# Fitting a nanobody to a HicA toxin

How does a binder grip a surface that mixes flexible, charged side chains with nonpolar patches and exposed backbone? Polar groups need partners to replace the water they shed, while nonpolar ones need a close fit. This site on a bacterial addiction module toxin of the HicA family poses both problems.

Target sequence: MPRLPRITGDEALRALRKAGWREVRRRGSHVMLHHESRPGRVVVPVHAGTILKPKTLLSILDQAGIDTDQFRGLL

Starting nanobody: QVQLVESGGGLVQAGGSLRLSCAASGSIFSIFEMGWYRQAPGKQRELVAAIYDDDFLLYGDFVKGRFTISRGNAKNTVYLQMNSLSVEDTAVYYCAANIADRGGILGDYWGQGTQVTVSS

Predicted complex (target, then binder):
């Protein structure tokens, strides 16, 4: 497995927007994204300055349908 | 496996209305989202409307209150009521869904598409 980047929720949101994901709802610290041209959703926890836990980032990538290398290219 | 079947497209004059239907069938464990996307010739496919398993609704910006998505009594069916149609609404409309099959595998499913043609 390629190394997972050490990033915040906000950094993840920025990368996902480059891949066509748009914020559609917030509930508390959780941001829900929808893709411009396909069904599905990605939920990203955003806490100021907090690095996402590895399991959380892997779940985000799985929801988004992208692998670690693709995601790194969006950072 | 899982299939989505659309109906209700056709030819309509500008200012008119159409109602699209979509039913999901097959080895379904859970439906997380159902909705409608459209694609006109030479354009990218775009969201029209979606409804999520918690009843959250999402519409494309171009809809501007003219269309309404709703779920049928069976949770595997959605409808799109399209009012005040204009020529710019001419496209193939696809039902799409985000579904976990009985094996628990999450995937995107697409219907064959139904043509909507709005004449002036």
């Amino acid at each position: 497995m390629p190394r997972l980047p050490r990033i915040t929720g906000d950094e993840a949101l920025r990368a996902l927007r480059k891949a066509g994901w748009r914020e559609v709802r917030r509930r508390g610290s959780h941001v829900m994204l929808h893709h411009e041209s396909r069904p599905g959703r990605v939920v990203v926890p955003v806490h100021a300055g907090t690095i996402l836990k590895p399991k959380t980032l892997l779940s985000i990538l799985d929801q988004a349908g992208i692998d670690t290398d693709q995601f790194r290219g969006l950072l | 496996q899982v299939q989505l079947v659309e109906s209700g497209g056709g030819l309509v004059q500008a200012g008119g209305s159409l109602r699209l239907s979509c039913a999901a069938s097959g080895s379904i464990f859970s439906i997380f989202e159902m909705g409608w996307y459209r694609q006109a010739p030479g354009k990218q496919r775009e969201l029209v409307a979606a409804i999520y398993d918690d009843d959250f609704l999402l519409y494309g910006d171009f809809v501007k209150g003219r269309f309404t998505i709703s779920r049928g009594n069976a949770k595997n069916t959605v409808y799109l009521q399209m009012n005040s149609l204009s020529v710019e609404d001419t496209a193939v409309y696809y039902c799409a869904a985000n579904i976990a099959d009985r094996g628990g595998i999450l995937g995107d499913y697409w219907g064959q598409g139904t043509q909507v043609t709005v004449s002036s």

Every verdict on binding is a prediction drawn from a modeled interface, so neither structures nor outcomes are measured. Numbering is sequential along each chain and follows no antibody scheme.

The site spans the target's strand residues Val24, Arg25, Met32 and His34, a loop from His35 to Arg41, and Asp62 on a helix. All swaps are in the nanobody. Each design is built from and compared with the best so far, the baseline, and only improvements carry forward.

## CDR2, CDR3 and the charged surface

Problem: Give a verdict on tyrosine in place of Asp54: tighter, looser, or the same binding?

Solution: Far looser, by prediction. Asp54 in CDR2 forms a salt bridge with target Arg25, which neutral tyrosine cannot reproduce. The variant has no reliable pose, so blaming the lost charge is an inference.

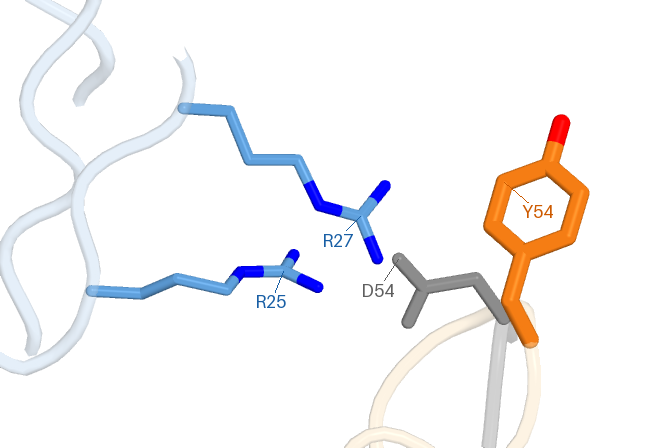
Tyrosine in place of Asp54, overlaid on the baseline pose, with the old side chain gray, the new one orange, and target Arg25 and Arg27 blue. In every panel, a dashed line is a polar contact in that particular model; some don't hold up in repeat predictions, and the text doesn't count them.

Problem: What's the likely effect of glutamate in place of Asn98?

Solution: Likely a large loss in binding. Asn98 in CDR3 rests against target Gly40. A longer, charged side chain may fit poorly so near the backbone, though the model cannot place this design with confidence.

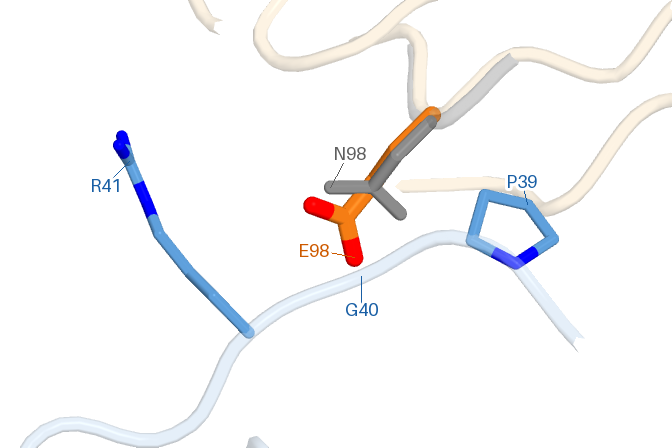
Glutamate in place of Asn98, overlaid on the baseline pose beside target Pro39, Gly40 and Arg41.

Problem: Assume glutamate in place of Asp54. Is binding predicted to drop?

Solution: Yes, it is predicted to drop sharply. No dependable pose emerges. Since glutamate keeps the charge, the bridge to target Arg25 may depend on aspartate's shorter reach.

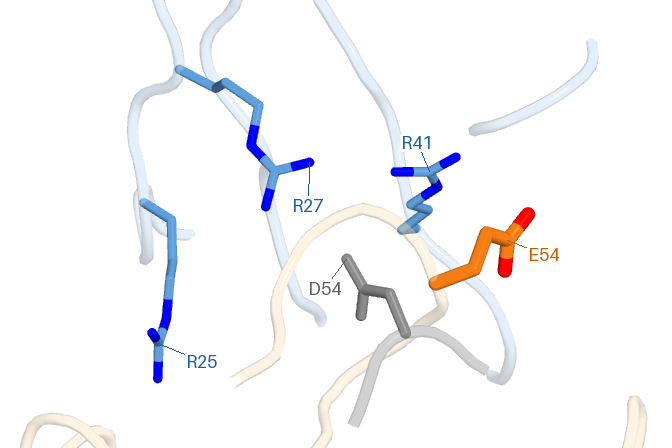
Glutamate in place of Asp54, near target Arg25, Arg27 and Arg41.

Problem: Could aspartate in place of Tyr52 weaken the interaction?

Solution: Unlikely; it is predicted to strengthen it, and this design becomes the baseline. Tyr52 in CDR2 lies against target Met32 and Arg41 and hydrogen-bonds to His34. Aspartate trades these contacts for a salt bridge with Arg41. Nanobody Tyr37 loses its hydrogen bond to His34, but nanobody Glu33 and Asn98 gain packing on the target loop. The benefit may owe as much to this resettling as to the charge.

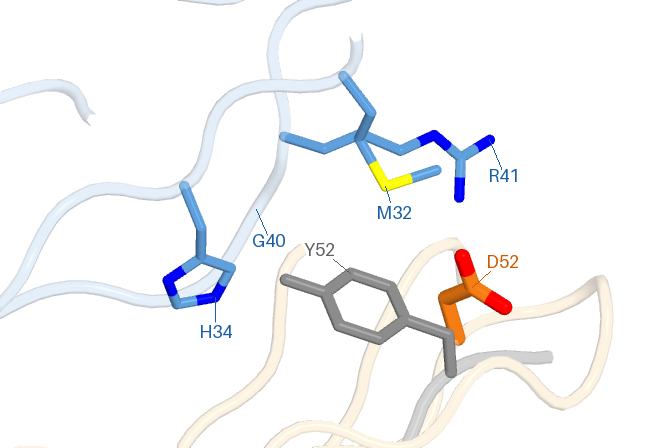
Aspartate in place of Tyr52, among target Met32, His34, Gly40 and Arg41.

Problem: With aspartate in place of Asn98, is binding tighter, looser, or the same?

Solution: Much looser in the model, with no trustworthy pose. Asn98 now touches target Pro39 and Gly40. Aspartate is about the same size yet fails as glutamate does, suggesting that negative charge is unwelcome here.

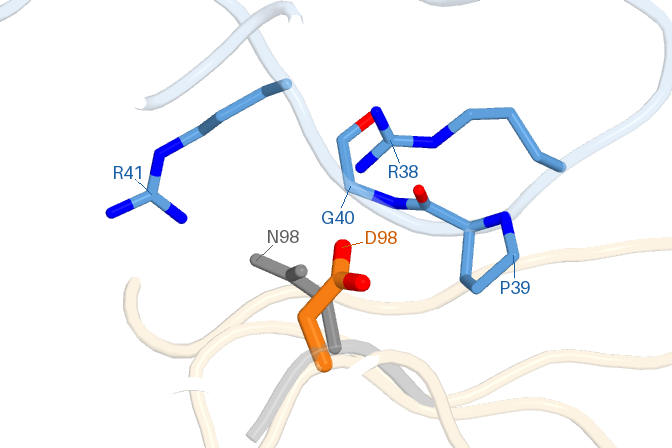
Aspartate in place of Asn98, overlaid on the baseline pose along target Arg38 to Arg41.

Problem: What effect would you expect from arginine in place of Ala100?

Solution: A predicted gain in binding, so Arg100 joins Asp52 in the baseline. Alanine at this CDR3 position makes no lasting contact. The long, positive arginine reaches target Asp62, and their salt bridge plausibly explains the gain.

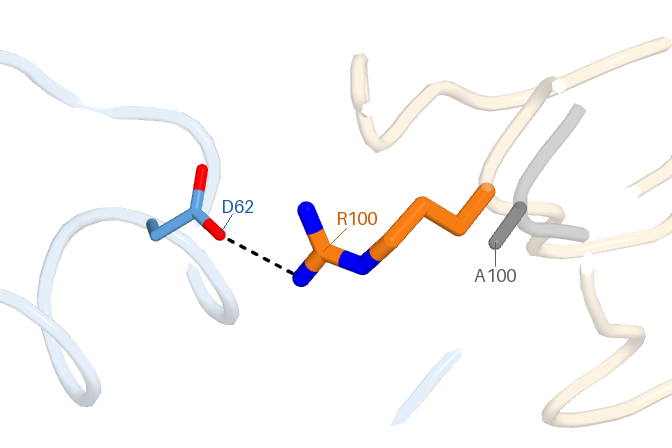
Arginine in place of Ala100, with target Asp62.

## CDR1, CDR2 and the target's strands

Problem: Suppose tyrosine in place of Phe32 and tyrosine in place of Asp54. Is binding predicted to fall?

Solution: Yes, it is predicted to fall. Asp54, which now bridges target Arg25 and Arg27, gives way to a ring that only grazes Arg41. In CDR1, Tyr32 keeps the packing against target Arg41 but loses a backbone hydrogen bond to it. The lost bridges are likely suspects, though both swaps may contribute.

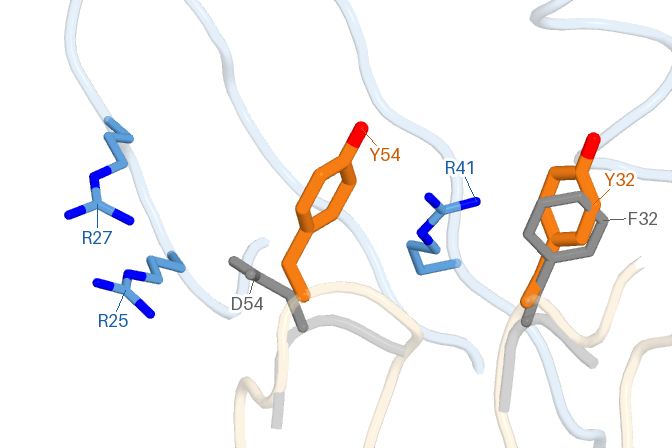
Tyrosines in place of Phe32 and Asp54, near target Arg25, Arg27 and Arg41.

Problem: Could asparagine in place of Leu58 weaken the interaction?

Solution: Yes, the predicted weakening is large. Leu58 in CDR2 covers target Val24 and His34. Asparagine stays against His34 and hydrogen-bonds to it, but leaves Val24. Nanobody Asp52 also switches from target Arg41 to Arg25. A new hydrogen bond apparently cannot replace leucine's nonpolar fit.

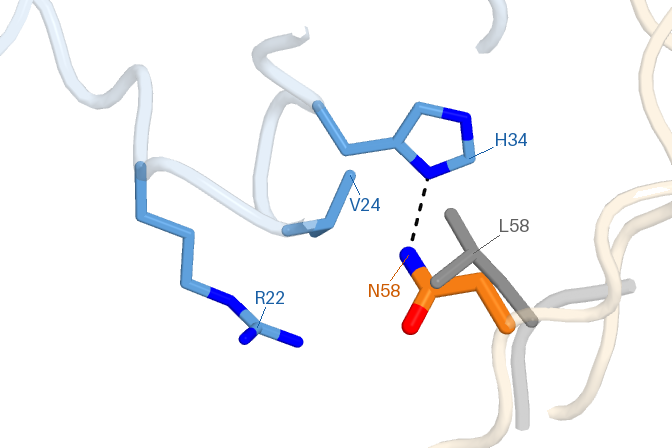
Asparagine in place of Leu58, near target Arg22, Val24 and His34.

Problem: Give a verdict on histidine in place of Glu33: tighter, looser, or the same?

Solution: Looser, as modeled. Both side chains touch target Pro39 and Gly40 and hydrogen-bond to the Gly40 backbone. However, histidine only leans on target His34, where glutamate makes a hydrogen bond, and nanobody Leu47 loses touch with His34. Glutamate's carboxylate probably serves the two polar partners better.

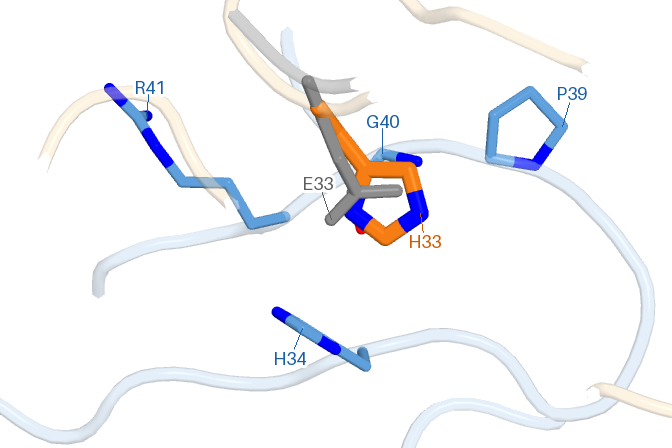
Histidine in place of Glu33, beside target His34, Pro39, Gly40 and Arg41.

Problem: What's the likely effect of serine in place of Glu33 with methionine in place of Phe56?

Solution: Likely a loss in binding. Serine keeps the hydrogen bond to target Gly40 but misses His34 and Pro39. Methionine in CDR2 still meets target Val24 and Arg25, but not Met32. Either loss of coverage could be responsible.

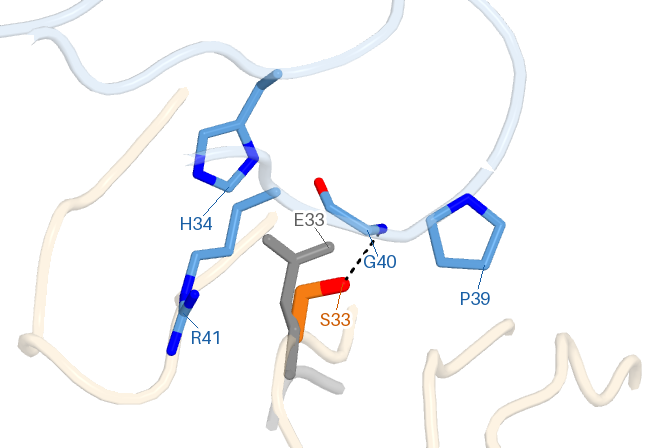
Serine in place of Glu33, beside target His34, Pro39, Gly40 and Arg41.

## Around the target's loop

Problem: Assume threonine in place of Asp52. Is binding predicted to drop?

Solution: No, it is predicted to stay about level, and the baseline keeps Asp52. Threonine gives up the bridge to target Arg41 and finds no steady partner. Either that bridge is worth little, or new packing compensates: nanobody Glu33 and Leu106 now meet target His34 and Gln63, respectively.

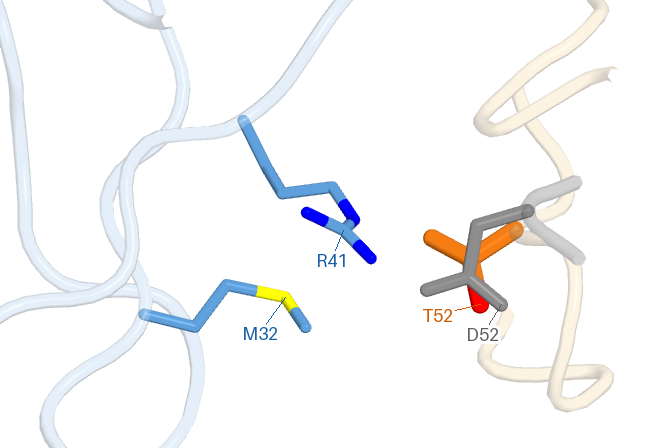
Threonine in place of Asp52, near target Met32 and Arg41.

Problem: Could threonine in place of Asp108 weaken the interaction?

Solution: Yes, it is expected to weaken it. Asp108 in CDR3 pairs with target Arg38 and rests on Pro39. Threonine keeps only the proline contact, suggesting that this salt bridge matters.

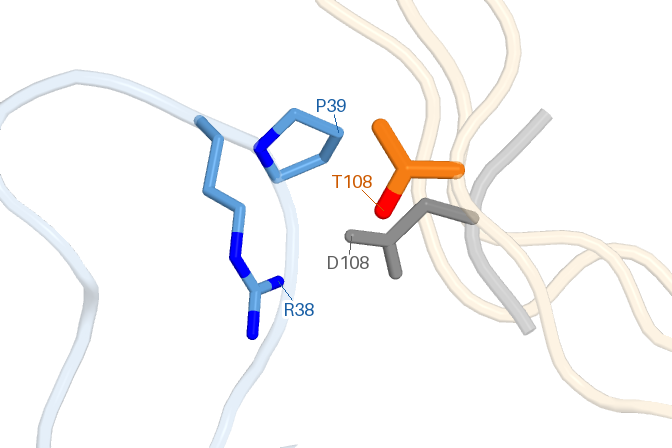
Threonine in place of Asp108, beside target Arg38 and Pro39.

Problem: With valine in place of Phe56 and isoleucine in place of Ala96, is binding tighter, looser, or the same?

Solution: Far looser by prediction, and the pose is uncertain. Phe56 spans target Val24, Arg25 and Met32, while Ala96 in CDR3 sits against target Pro39. Valine may leave a gap and isoleucine may crowd the loop, but their effects cannot be separated.

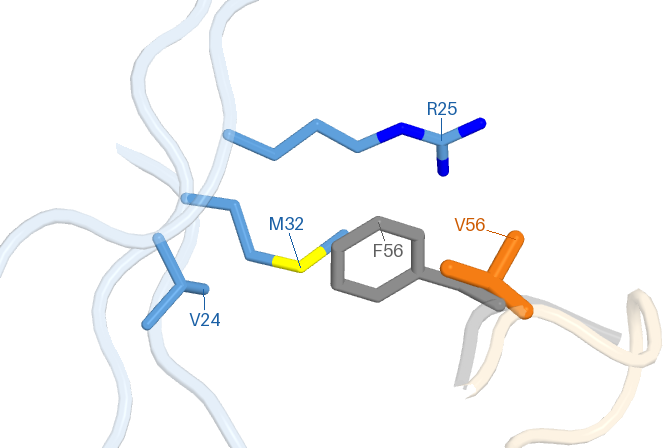
Valine in place of Phe56, overlaid on the baseline pose near target Val24, Arg25 and Met32.

Problem: What's the likely effect of asparagine in place of Phe32 with phenylalanine in place of Asp52?

Solution: A predicted gain in binding, and both swaps enter the baseline. Phe52 exchanges the salt bridge for packing across target Met32, His34 and Arg41. Asn32 only brushes target Arg41, which Phe32 holds through packing and a backbone hydrogen bond. Framework Tyr37 and Glu46 also settle against target Glu36. A ring without tyrosine's hydroxyl may suit position 52, but neither swap earns the credit alone.

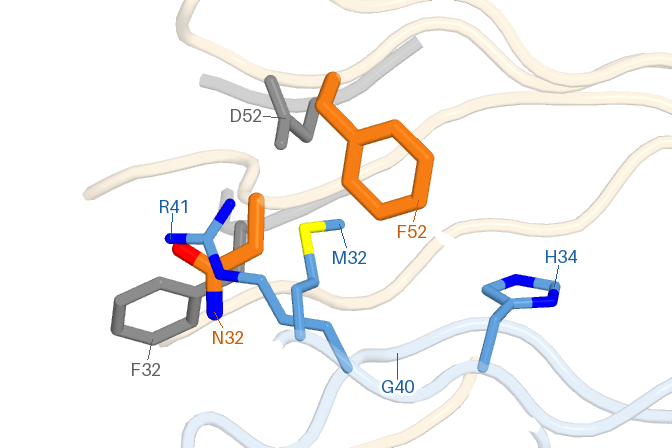
Asparagine in place of Phe32 and phenylalanine in place of Asp52, among target Met32, His34, Gly40 and Arg41.

Problem: Suppose phenylalanine in place of Leu58 and serine in place of Asn98. Is binding predicted to fall?

Solution: Yes, it is predicted to fall steeply. Phe58 touches target Val24 but loses His34, and the shorter Ser98 scarcely reaches target Pro39 and Gly40. The new framework packing on target Glu36 also disappears. Either swap could spoil the fit.

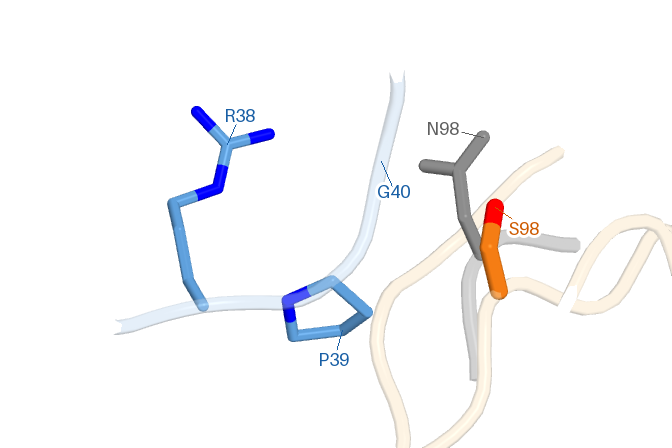
Serine in place of Asn98, beside target Arg38, Pro39 and Gly40.

Problem: Could tyrosine in place of Leu106 weaken the interaction?

Solution: Yes, weaker binding is predicted. Leu106 in CDR3 only skims target Asp62, and tyrosine makes no steady contact. Nanobody Tyr37 leaves target Glu36, while nanobody Asn32 gains a hydrogen bond to target Arg41. These contacts do not clearly explain the loss.

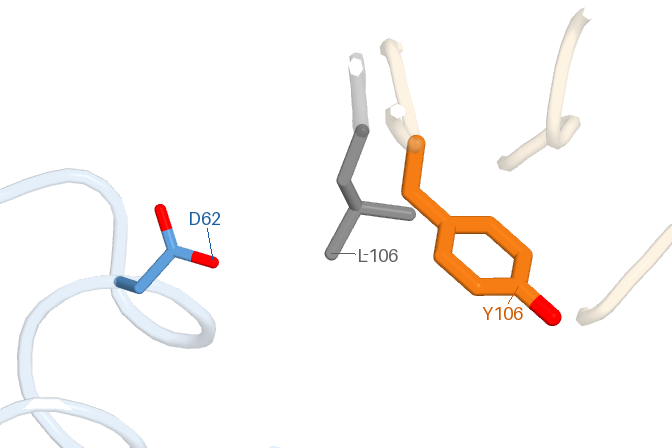
Tyrosine in place of Leu106, with target Asp62.

Problem: Give a verdict on tryptophan in place of Asp53: tighter, looser, or the same?

Solution: Looser, as computed. Asp53 in CDR2 forms a salt bridge with target Arg41, which tryptophan hardly touches, and framework packing on target Glu36 is lost too. Bulk seems a poor substitute for charge here.

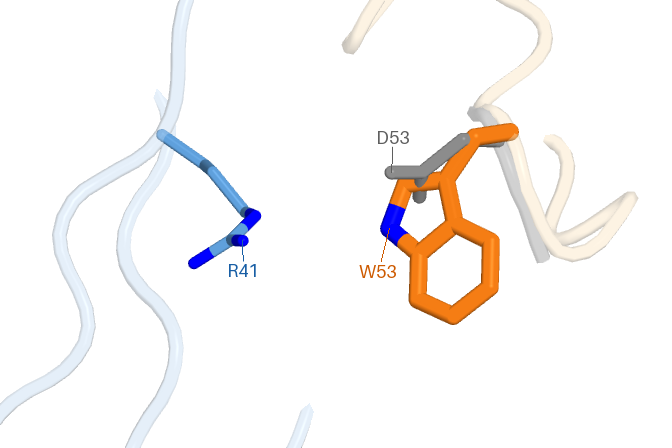
Tryptophan in place of Asp53, with target Arg41.

## The whole interface

The best design carries asparagine in place of Phe32, phenylalanine in place of Tyr52 and arginine in place of Ala100. It is predicted to bind far better than the start, with a confidently modeled interface.

Its sequence: QVQLVESGGGLVQAGGSLRLSCAASGSIFSINEMGWYRQAPGKQRELVAAIFDDDFLLYGDFVKGRFTISRGNAKNTVYLQMNSLSVEDTAVYYCAANIRDRGGILGDYWGQGTQVTVSS

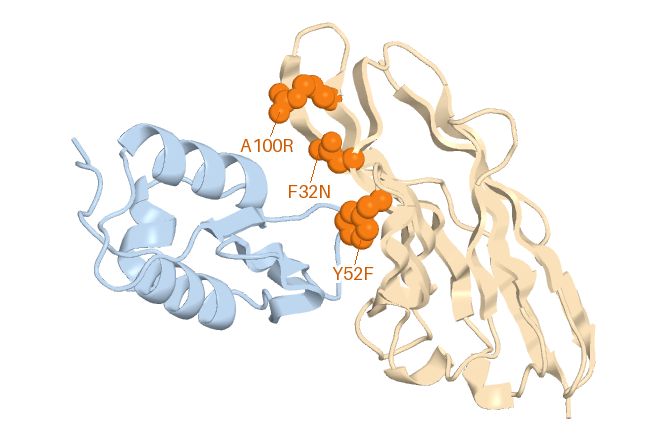
The final complex, with the target pale blue, the nanobody pale orange, and side chains that differ from the start as orange spheres.

The predictions favor aspartates facing the target's arginines: nanobody Asp53 for Arg41, Asp54 for Arg25 and Asp108 for Arg38. Over the target's strands they favor the nonpolar side chains of nanobody Phe52, Phe56 and Leu58, with Phe52 tested only alongside Asn32. Nanobody Arg100 helps when introduced, although its bridge to target Asp62 is not among the final design's steady contacts.

Along the target's loop, the favored nanobody residues are hydrogen-bonding Glu33, small Ala96 and neutral Asn98. Framework Tyr37, Arg45, Leu47 and Trp110 also hold this loop, but go untested.

The predictions argue against acids at nanobody position 98, a longer acid at 54, removing the charge at 53, 54 or 108, and trading Leu58 for a small polar residue.